# Designing a minibinder for a DUF1273 protein

The target was a DUF1273 domain-containing protein from Eubacteriales.

Target sequence: MFASQENGRKDISVCFTGHRAIPPQELPALTERLDRVLEALYQHGFRDFICGGALGFDTLAAQRILLMRTHHADVRLRLAIPCSTQSARWKASDCLIYEQLLYAADETVVLSSHYYEGCMYMRNRYMVDNSAFCVCYLNRQKGGTMYTALYAMQEGLPLLNLAIASDCERLIQKTKV

Starting binder: MKRKKKGPLKLSPKKMAEIVARLYDAEPSYEEVKDQVEDFLTDEELEEFKKYYEELVKKKKAQ

Predicted structure:
Amino acid sequence: MFASQENGRKDISVCFTGHRAIPPQELPALTERLDRVLEALYQHGFRDFICGGALGFDTLAAQRILLMRTHHADVRLRLAIPCSTQSARWKASDCLIYEQLLYAADETVVLSSHYYEGCMYMRNRYMVDNSAFCVCYLNRQKGGTMYTALYAMQEGLPLLNLAIASDCERLIQKTKV
Amino acid sequence: MKRKKKGPLKLSPKKMAEIVARLYDAEPSYEEVKDQVEDFLTDEELEEFKKYYEELVKKKKAQ
């Protein structure tokens, strides 16, 4: 099979999508839930974790994946970047964090040398197309997270919304001995 | 390539309504989710989505 190696990696890959703003009061509980879900996914055999590198949930997920990598050395972080100028309008502190993530990631794919209308959607499709599981942080905020969740479900991926504690608890309980 | 009609999704309005209804703990009204889906549907498809979504929410509240 000419494409068999691509499918093998996909089977152990998880993509992450979520809103660019996280209310400060939600952050501690979201972070704790994310950590528990990451460990559960690891115990299910997932090793390759793909984030978009955007502000908000993308950055949080990447940081927690890197923390998990310190305890599970076979964890890999991949960054899927829609265009080389994604951070061009970000404040300096956010750019510093972004540069640290780019340095620490095991792989980075930059999908376009320039911004174009729809590049964020194409990056999100890339992540879903290369994954077997999707984790989202989705509430009623407007943005691209709903699109990515719908696309993931269209493509048949299991999807977990970190905003729904009961779904997360079911996954976590499956990994306990 | 931004389109009102048939964006990059192949989901029927009915299937989209089923997915959206699953994505929240509380069942938000159609008006609360419209902004999140309208860009992916034609006007005709959005009316169909509304019909199925409201039926799903009503059914869940009756339980």

Every structure and binding outcome here was computed, and none was measured.

## The N-terminal loop and the turn between the helices

The first mutant combined p.Leu9Tyr and p.Met16Phe, and predicted binding was much weaker. In the binder's N-terminal loop, Leu9 had nestled against the target's Tyr147, Leu150 and Tyr151. Tyrosine shifted to Tyr151 and Gln154, while Phe16, in the first helix, still touched Leu150. Two aromatic rings may have crowded this patch, so the starting design remained the baseline.

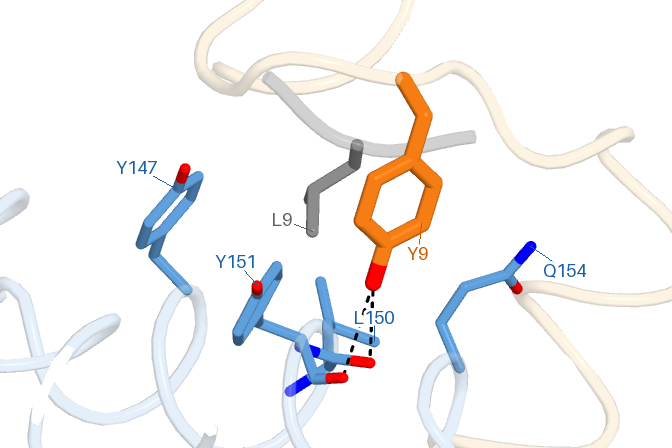
The change p.Leu9Tyr, with the old side chain gray, the new one orange, and target Tyr147, Leu150, Tyr151 and Gln154 blue. Here and below, any dashes link polar atoms that lie close in one sampled model; only those that persist from model to model count as bonds in the text.

Together, p.Asp25Gly and p.Gln36Met were predicted to be neutral, and were not kept. Glycine, in the turn, gave up contact with target Ile164. Methionine, in the second helix, still lay against target Arg140 and Met146 but lacked glutamine's hydrogen bonds to the Asn139 and Gln141 backbone. New packing by binder Leu23 and Tyr24 perhaps compensated.

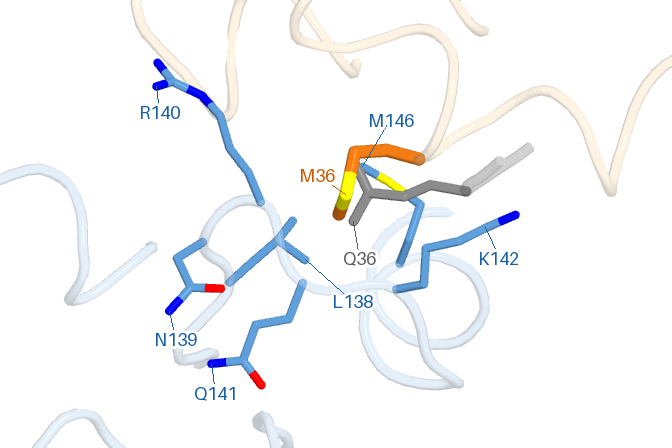
The change p.Gln36Met beside target residues Leu138 to Lys142 and Met146.

With p.Asp25Pro and p.Glu38Trp, predicted binding was weaker. Proline touched target Ala163 instead of Ile164, and position 38 made no lasting contact either way. Binder Gln36 lost its bond to target Asn139, possibly because proline reshaped the turn.

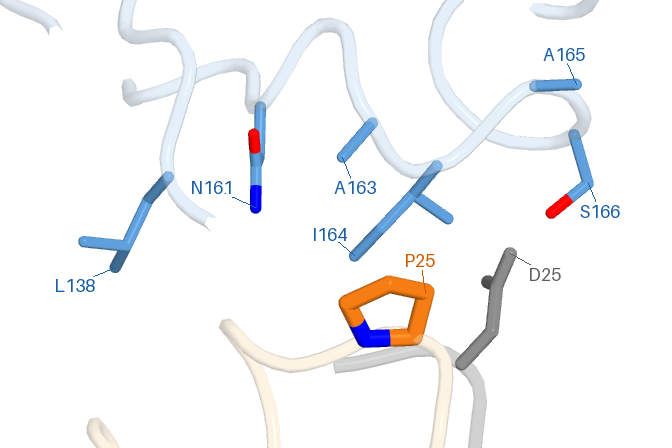
The change p.Asp25Pro near target Ala163 and Ile164.

The pair p.Leu9Met and p.Glu32Ala was predicted to be deleterious. Methionine kept all of leucine's partners, alanine removed a glancing contact with target Arg140, and binder Tyr24 lost its hydrogen bond to Asn139. Removing an acid near an arginine may have contributed.

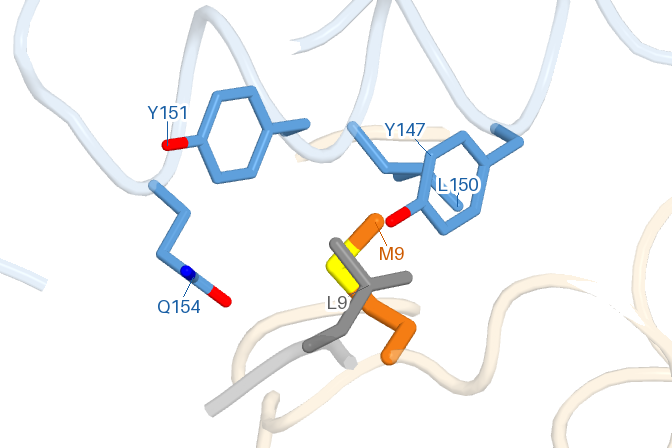
The change p.Leu9Met against target Tyr147, Leu150 and Tyr151.

## Along the target's Asn139–Gly143 loop

Next came p.Glu27Gln and p.Gln36Asn. Predicted binding was stronger, and this mutant became the baseline. Gln27 only grazed target Arg140. Asn36 kept the bond to the Gln141 backbone, lost the one to Asn139, and packed against Lys142 and Met146, while binder Ala26 gained a backbone bond to Arg140. The shorter amide may have fitted this loop better.

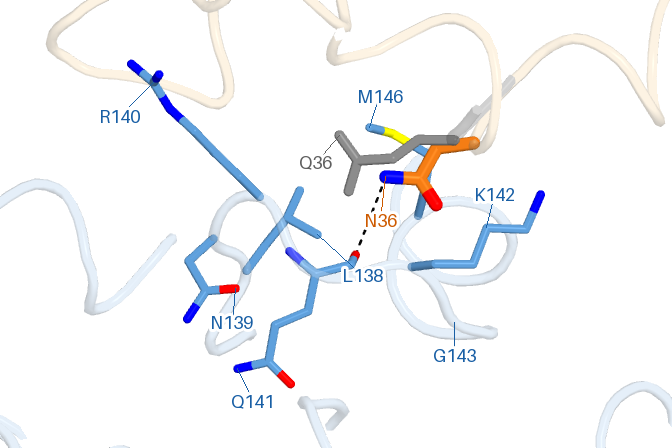
The change p.Gln36Asn beside target Gln141, Lys142 and Met146.

For p.Tyr24Lys with p.Asp35Asn, predicted binding was far weaker. Tyr24, ending the first helix, had rested on target Asn139 and Met146 and hydrogen-bonded to the Asn139 backbone. Lysine merely brushed them, and Asn35 drew away from target Lys142. Losing the ring and adding net positive charge beside a basic loop were both plausible causes.

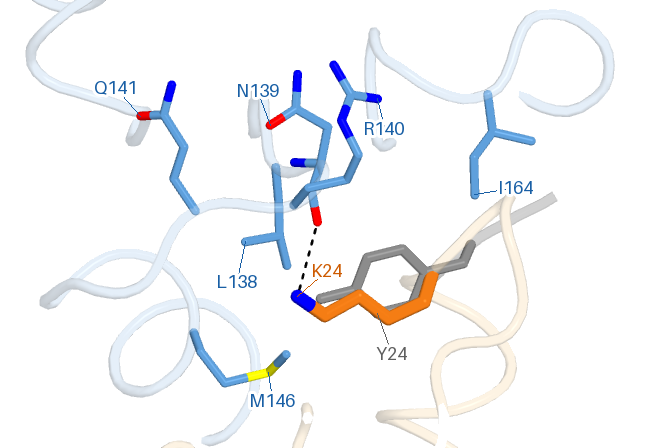
The change p.Tyr24Lys near target Asn139, Arg140 and Met146.

## The two ends of the hydrophobic face

The changes p.Pro8Trp and p.Asp25Asn were predicted to be beneficial, and both entered the baseline. Pro8 had made a backbone hydrogen bond to target Arg125, whereas tryptophan laid its broad ring against Tyr121 and Tyr147. Asn25 let go of target Ile164. The aromatic packing was the likelier source of the gain, though it was not tested alone.

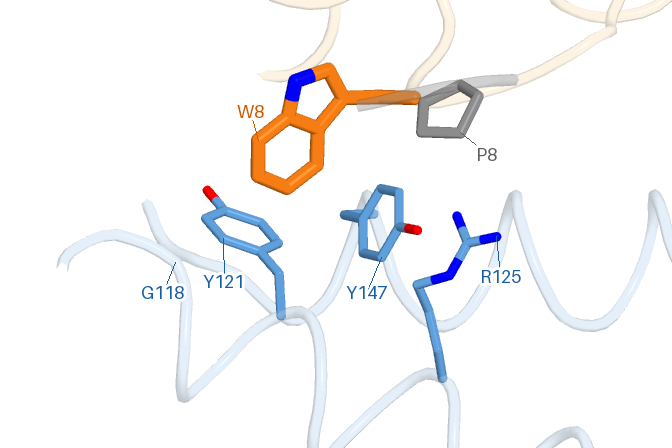
The change p.Pro8Trp among target Tyr121, Arg125 and Tyr147.

Predicted binding for p.Leu23Phe with p.Asn36Leu was weaker. In the first helix, phenylalanine added target Met146 and Leu159 to leucine's partners, Leu138 and Ala149. However, Leu36 could not bond to the Gln141 backbone, and binder Tyr24 switched its hydrogen bond from Asn139 to Arg140. The extra packing apparently did not offset this rearrangement.

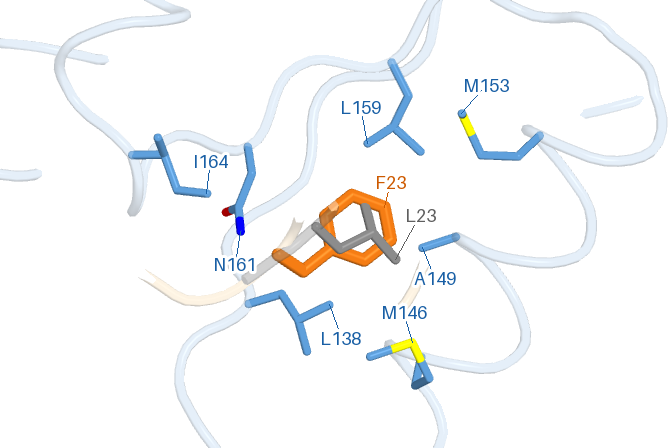
The change p.Leu23Phe among target Leu138, Met146, Ala149 and Leu159.

A mutant carrying p.Leu9His and p.Gln27Asn was predicted to be strongly deleterious. It could not be placed reliably on the target, so its contacts offered no explanation. Polar histidine may have been a poor substitute for leucine against target Tyr147, Leu150 and Tyr151.

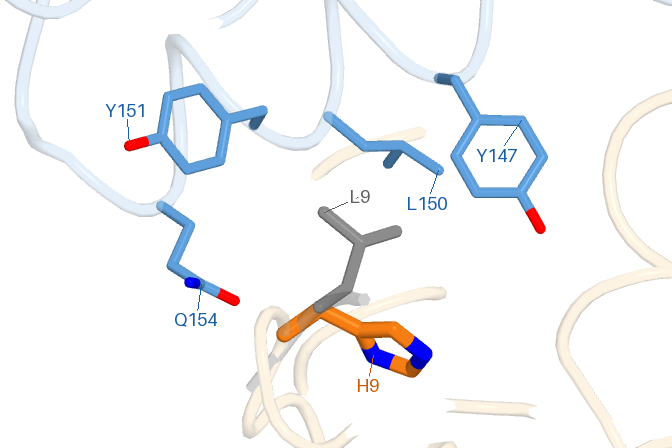
The change p.Leu9His, shown with target Tyr147, Leu150 and Tyr151.

## The second helix and its flanking loops

Combining p.Pro28Leu and p.Thr42Asp made predicted binding stronger, giving a new baseline. Leucine leaned on target Arg140 as proline had, and position 42 stayed out of steady contact. Elsewhere, binder Asn36 gained a bond to the target's Gly143 backbone, and binder Lys5 reached Tyr121. The benefit may have been indirect, since neither changed residue found a new partner.

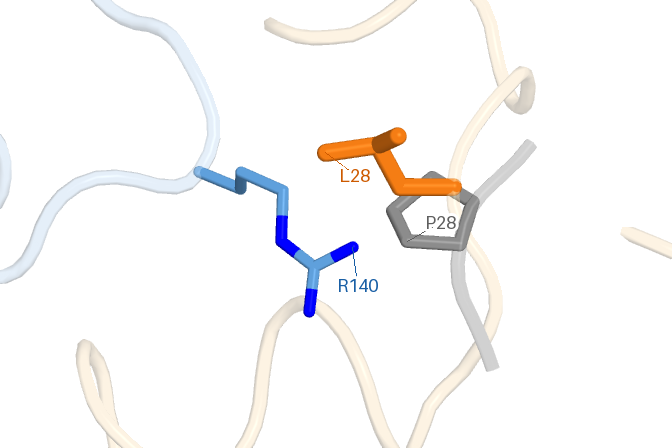
The change p.Pro28Leu against target Arg140.

The changes p.Asp35Glu and p.Phe40Val were predicted to be deleterious. Glu35 gained a backbone hydrogen bond to target Lys142, and binder Trp8 picked up contacts. But where Phe40 had spanned target Tyr147 and Leu150, valine reached only Tyr147, probably leaving this hydrophobic surface less well covered.

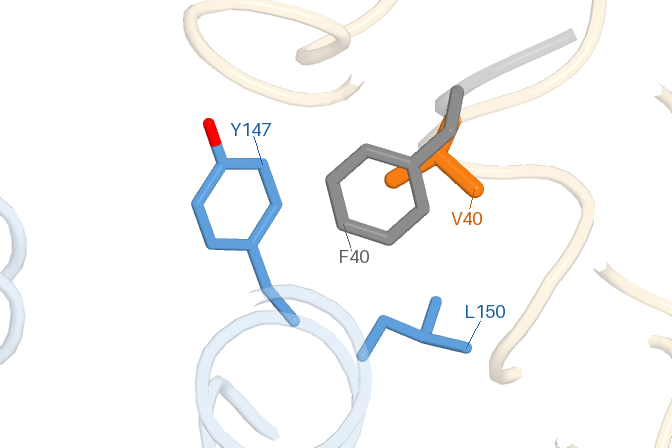
The change p.Phe40Val beside target Tyr147 and Leu150.

## The first helix and its neighbors

With p.Leu11Ile and p.Asn25Gly, predicted binding became weaker. Isoleucine retained leucine's contacts with target Leu150 and Gln154. In this baseline, Asn25 had hydrogen-bonded to target Ser166, which glycine did not, and binder Asn36 also lost its bond to Gly143. Those losses may have outweighed a new salt bridge from binder Asp39 to target Lys142.

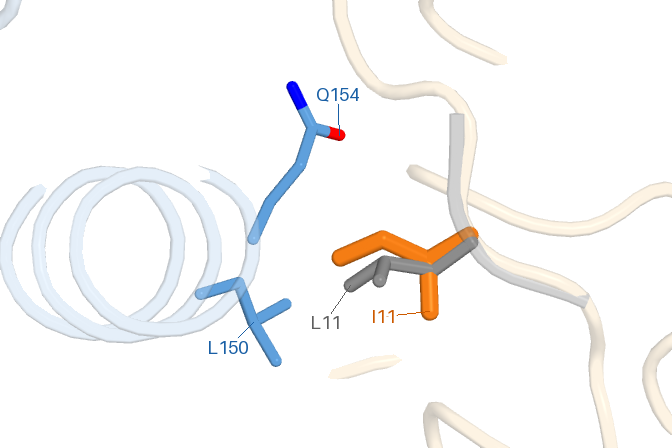
The change p.Leu11Ile against target Leu150 and Gln154.

Pairing p.Leu23Val with p.Leu28Tyr left predicted binding essentially unchanged, and the baseline stood. Valine kept target Leu138, Leu159 and the backbone bond to Asn161 but lost Ala149, and tyrosine still leaned on Arg140. Binder Glu32 lost its salt bridge to Arg140, and Asn36 its bonds to Gln141 and Gly143. The contacts did not reveal why this was tolerated.

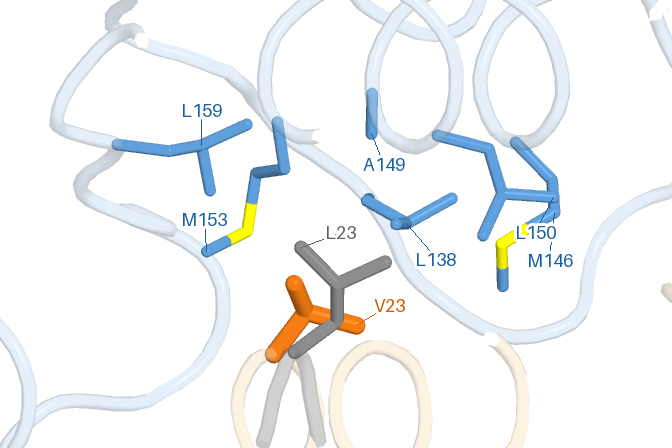
The change p.Leu23Val near target Leu138, Ala149 and Leu159.

Then came p.Ile19Val and p.Tyr24Trp, for which predicted binding was much weaker. Valine still met target Leu150 and Met153, but tryptophan left Asn139, bonding to the Leu138 backbone and touching Ile164. Binder Arg22 lost both its bond to the Leu159 backbone and its salt bridge to Asp167. The larger ring may have displaced this end of the helix.

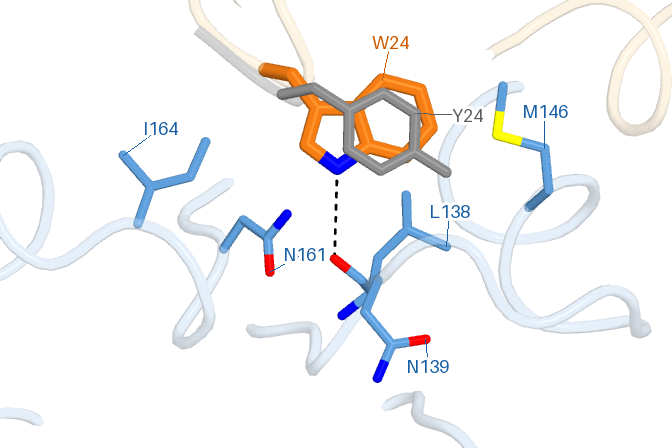
The change p.Tyr24Trp among target Leu138, Asn139, Met146 and Ile164.

The combination of p.Lys10Glu and p.Ile19Trp was predicted to be deleterious. Glu10 kept the backbone bond to target Gln154 but lost lysine's packing there. Trp19 added Gln154 to Leu150 and Met153, yet binder Arg22 again lost its links to Leu159 and Asp167. Both smaller and larger residues at position 19 had now accompanied that loss, hinting at a close fit for isoleucine.

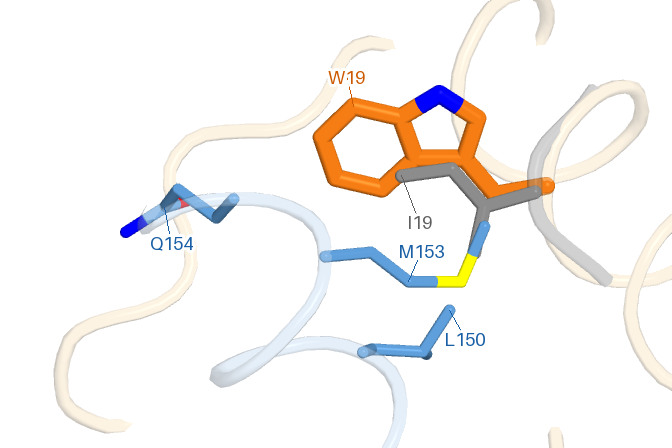
The change p.Ile19Trp against target Leu150, Met153 and Gln154.

For p.Leu23Glu with p.Asn25Gly, predicted binding was far weaker. Glutamate kept the backbone bond to target Asn161 but lost Ala149 and brought a charge against Leu138 and Leu159. The bond from position 25 to Ser166 vanished, as did the links from binder Arg22. Because the earlier p.Asn25Gly mutant had suffered less, an acid in these nonpolar surroundings probably added to the cost.

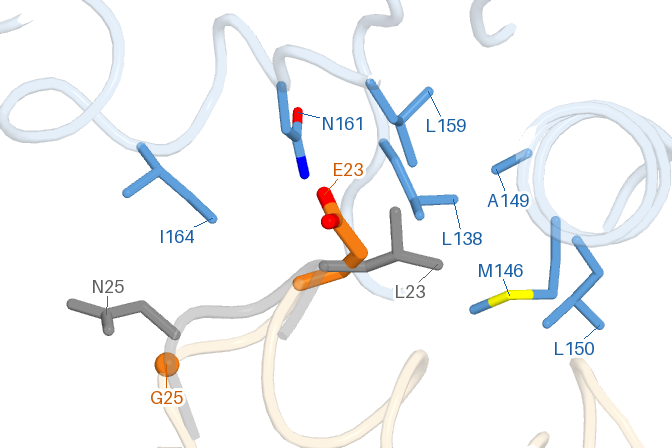
The changes p.Leu23Glu and p.Asn25Gly near target Leu138, Ala149, Leu159, Asn161 and Ile164.

## What the target wants from a binder

The best design carried p.Pro8Trp, p.Asp25Asn, p.Glu27Gln, p.Pro28Leu, p.Gln36Asn and p.Thr42Asp. Its predicted binding was much stronger than the starting design's, with a confidently modelled interface.

Final binder: MKRKKKGWLKLSPKKMAEIVARLYNAQLSYEEVKDNVEDFLDDEELEEFKKYYEELVKKKKAQ

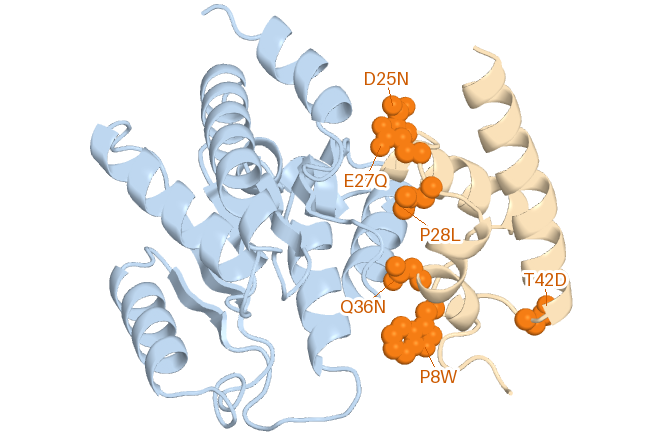
The final complex, with the target pale blue, the binder pale orange, and changed side chains as orange spheres.

Since changes came in pairs, the lessons for single positions remained inferences. The predictions favored hydrophobic cover for the target helix from Met146 to Gln154, supplied by binder Leu9, Leu11, Met16, Ile19, Val20 and Phe40, with Trp8 extending it to target Tyr121. Position 23 suited a modest aliphatic side chain facing target Leu138 and Leu159.

Around this core, the predictions favored polar partners: binder Tyr24 and Asn36 for the backbone of the target's Asn139–Gly143 loop, Arg22 for Asp167, Asn25 for Ser166, and Glu32 for Arg140. They argued against replacing Leu9 or Tyr24, shrinking Phe40, resizing Ile19, or putting an acid at position 23. Added bulk was no gain in itself when the surrounding hydrogen bonds gave way.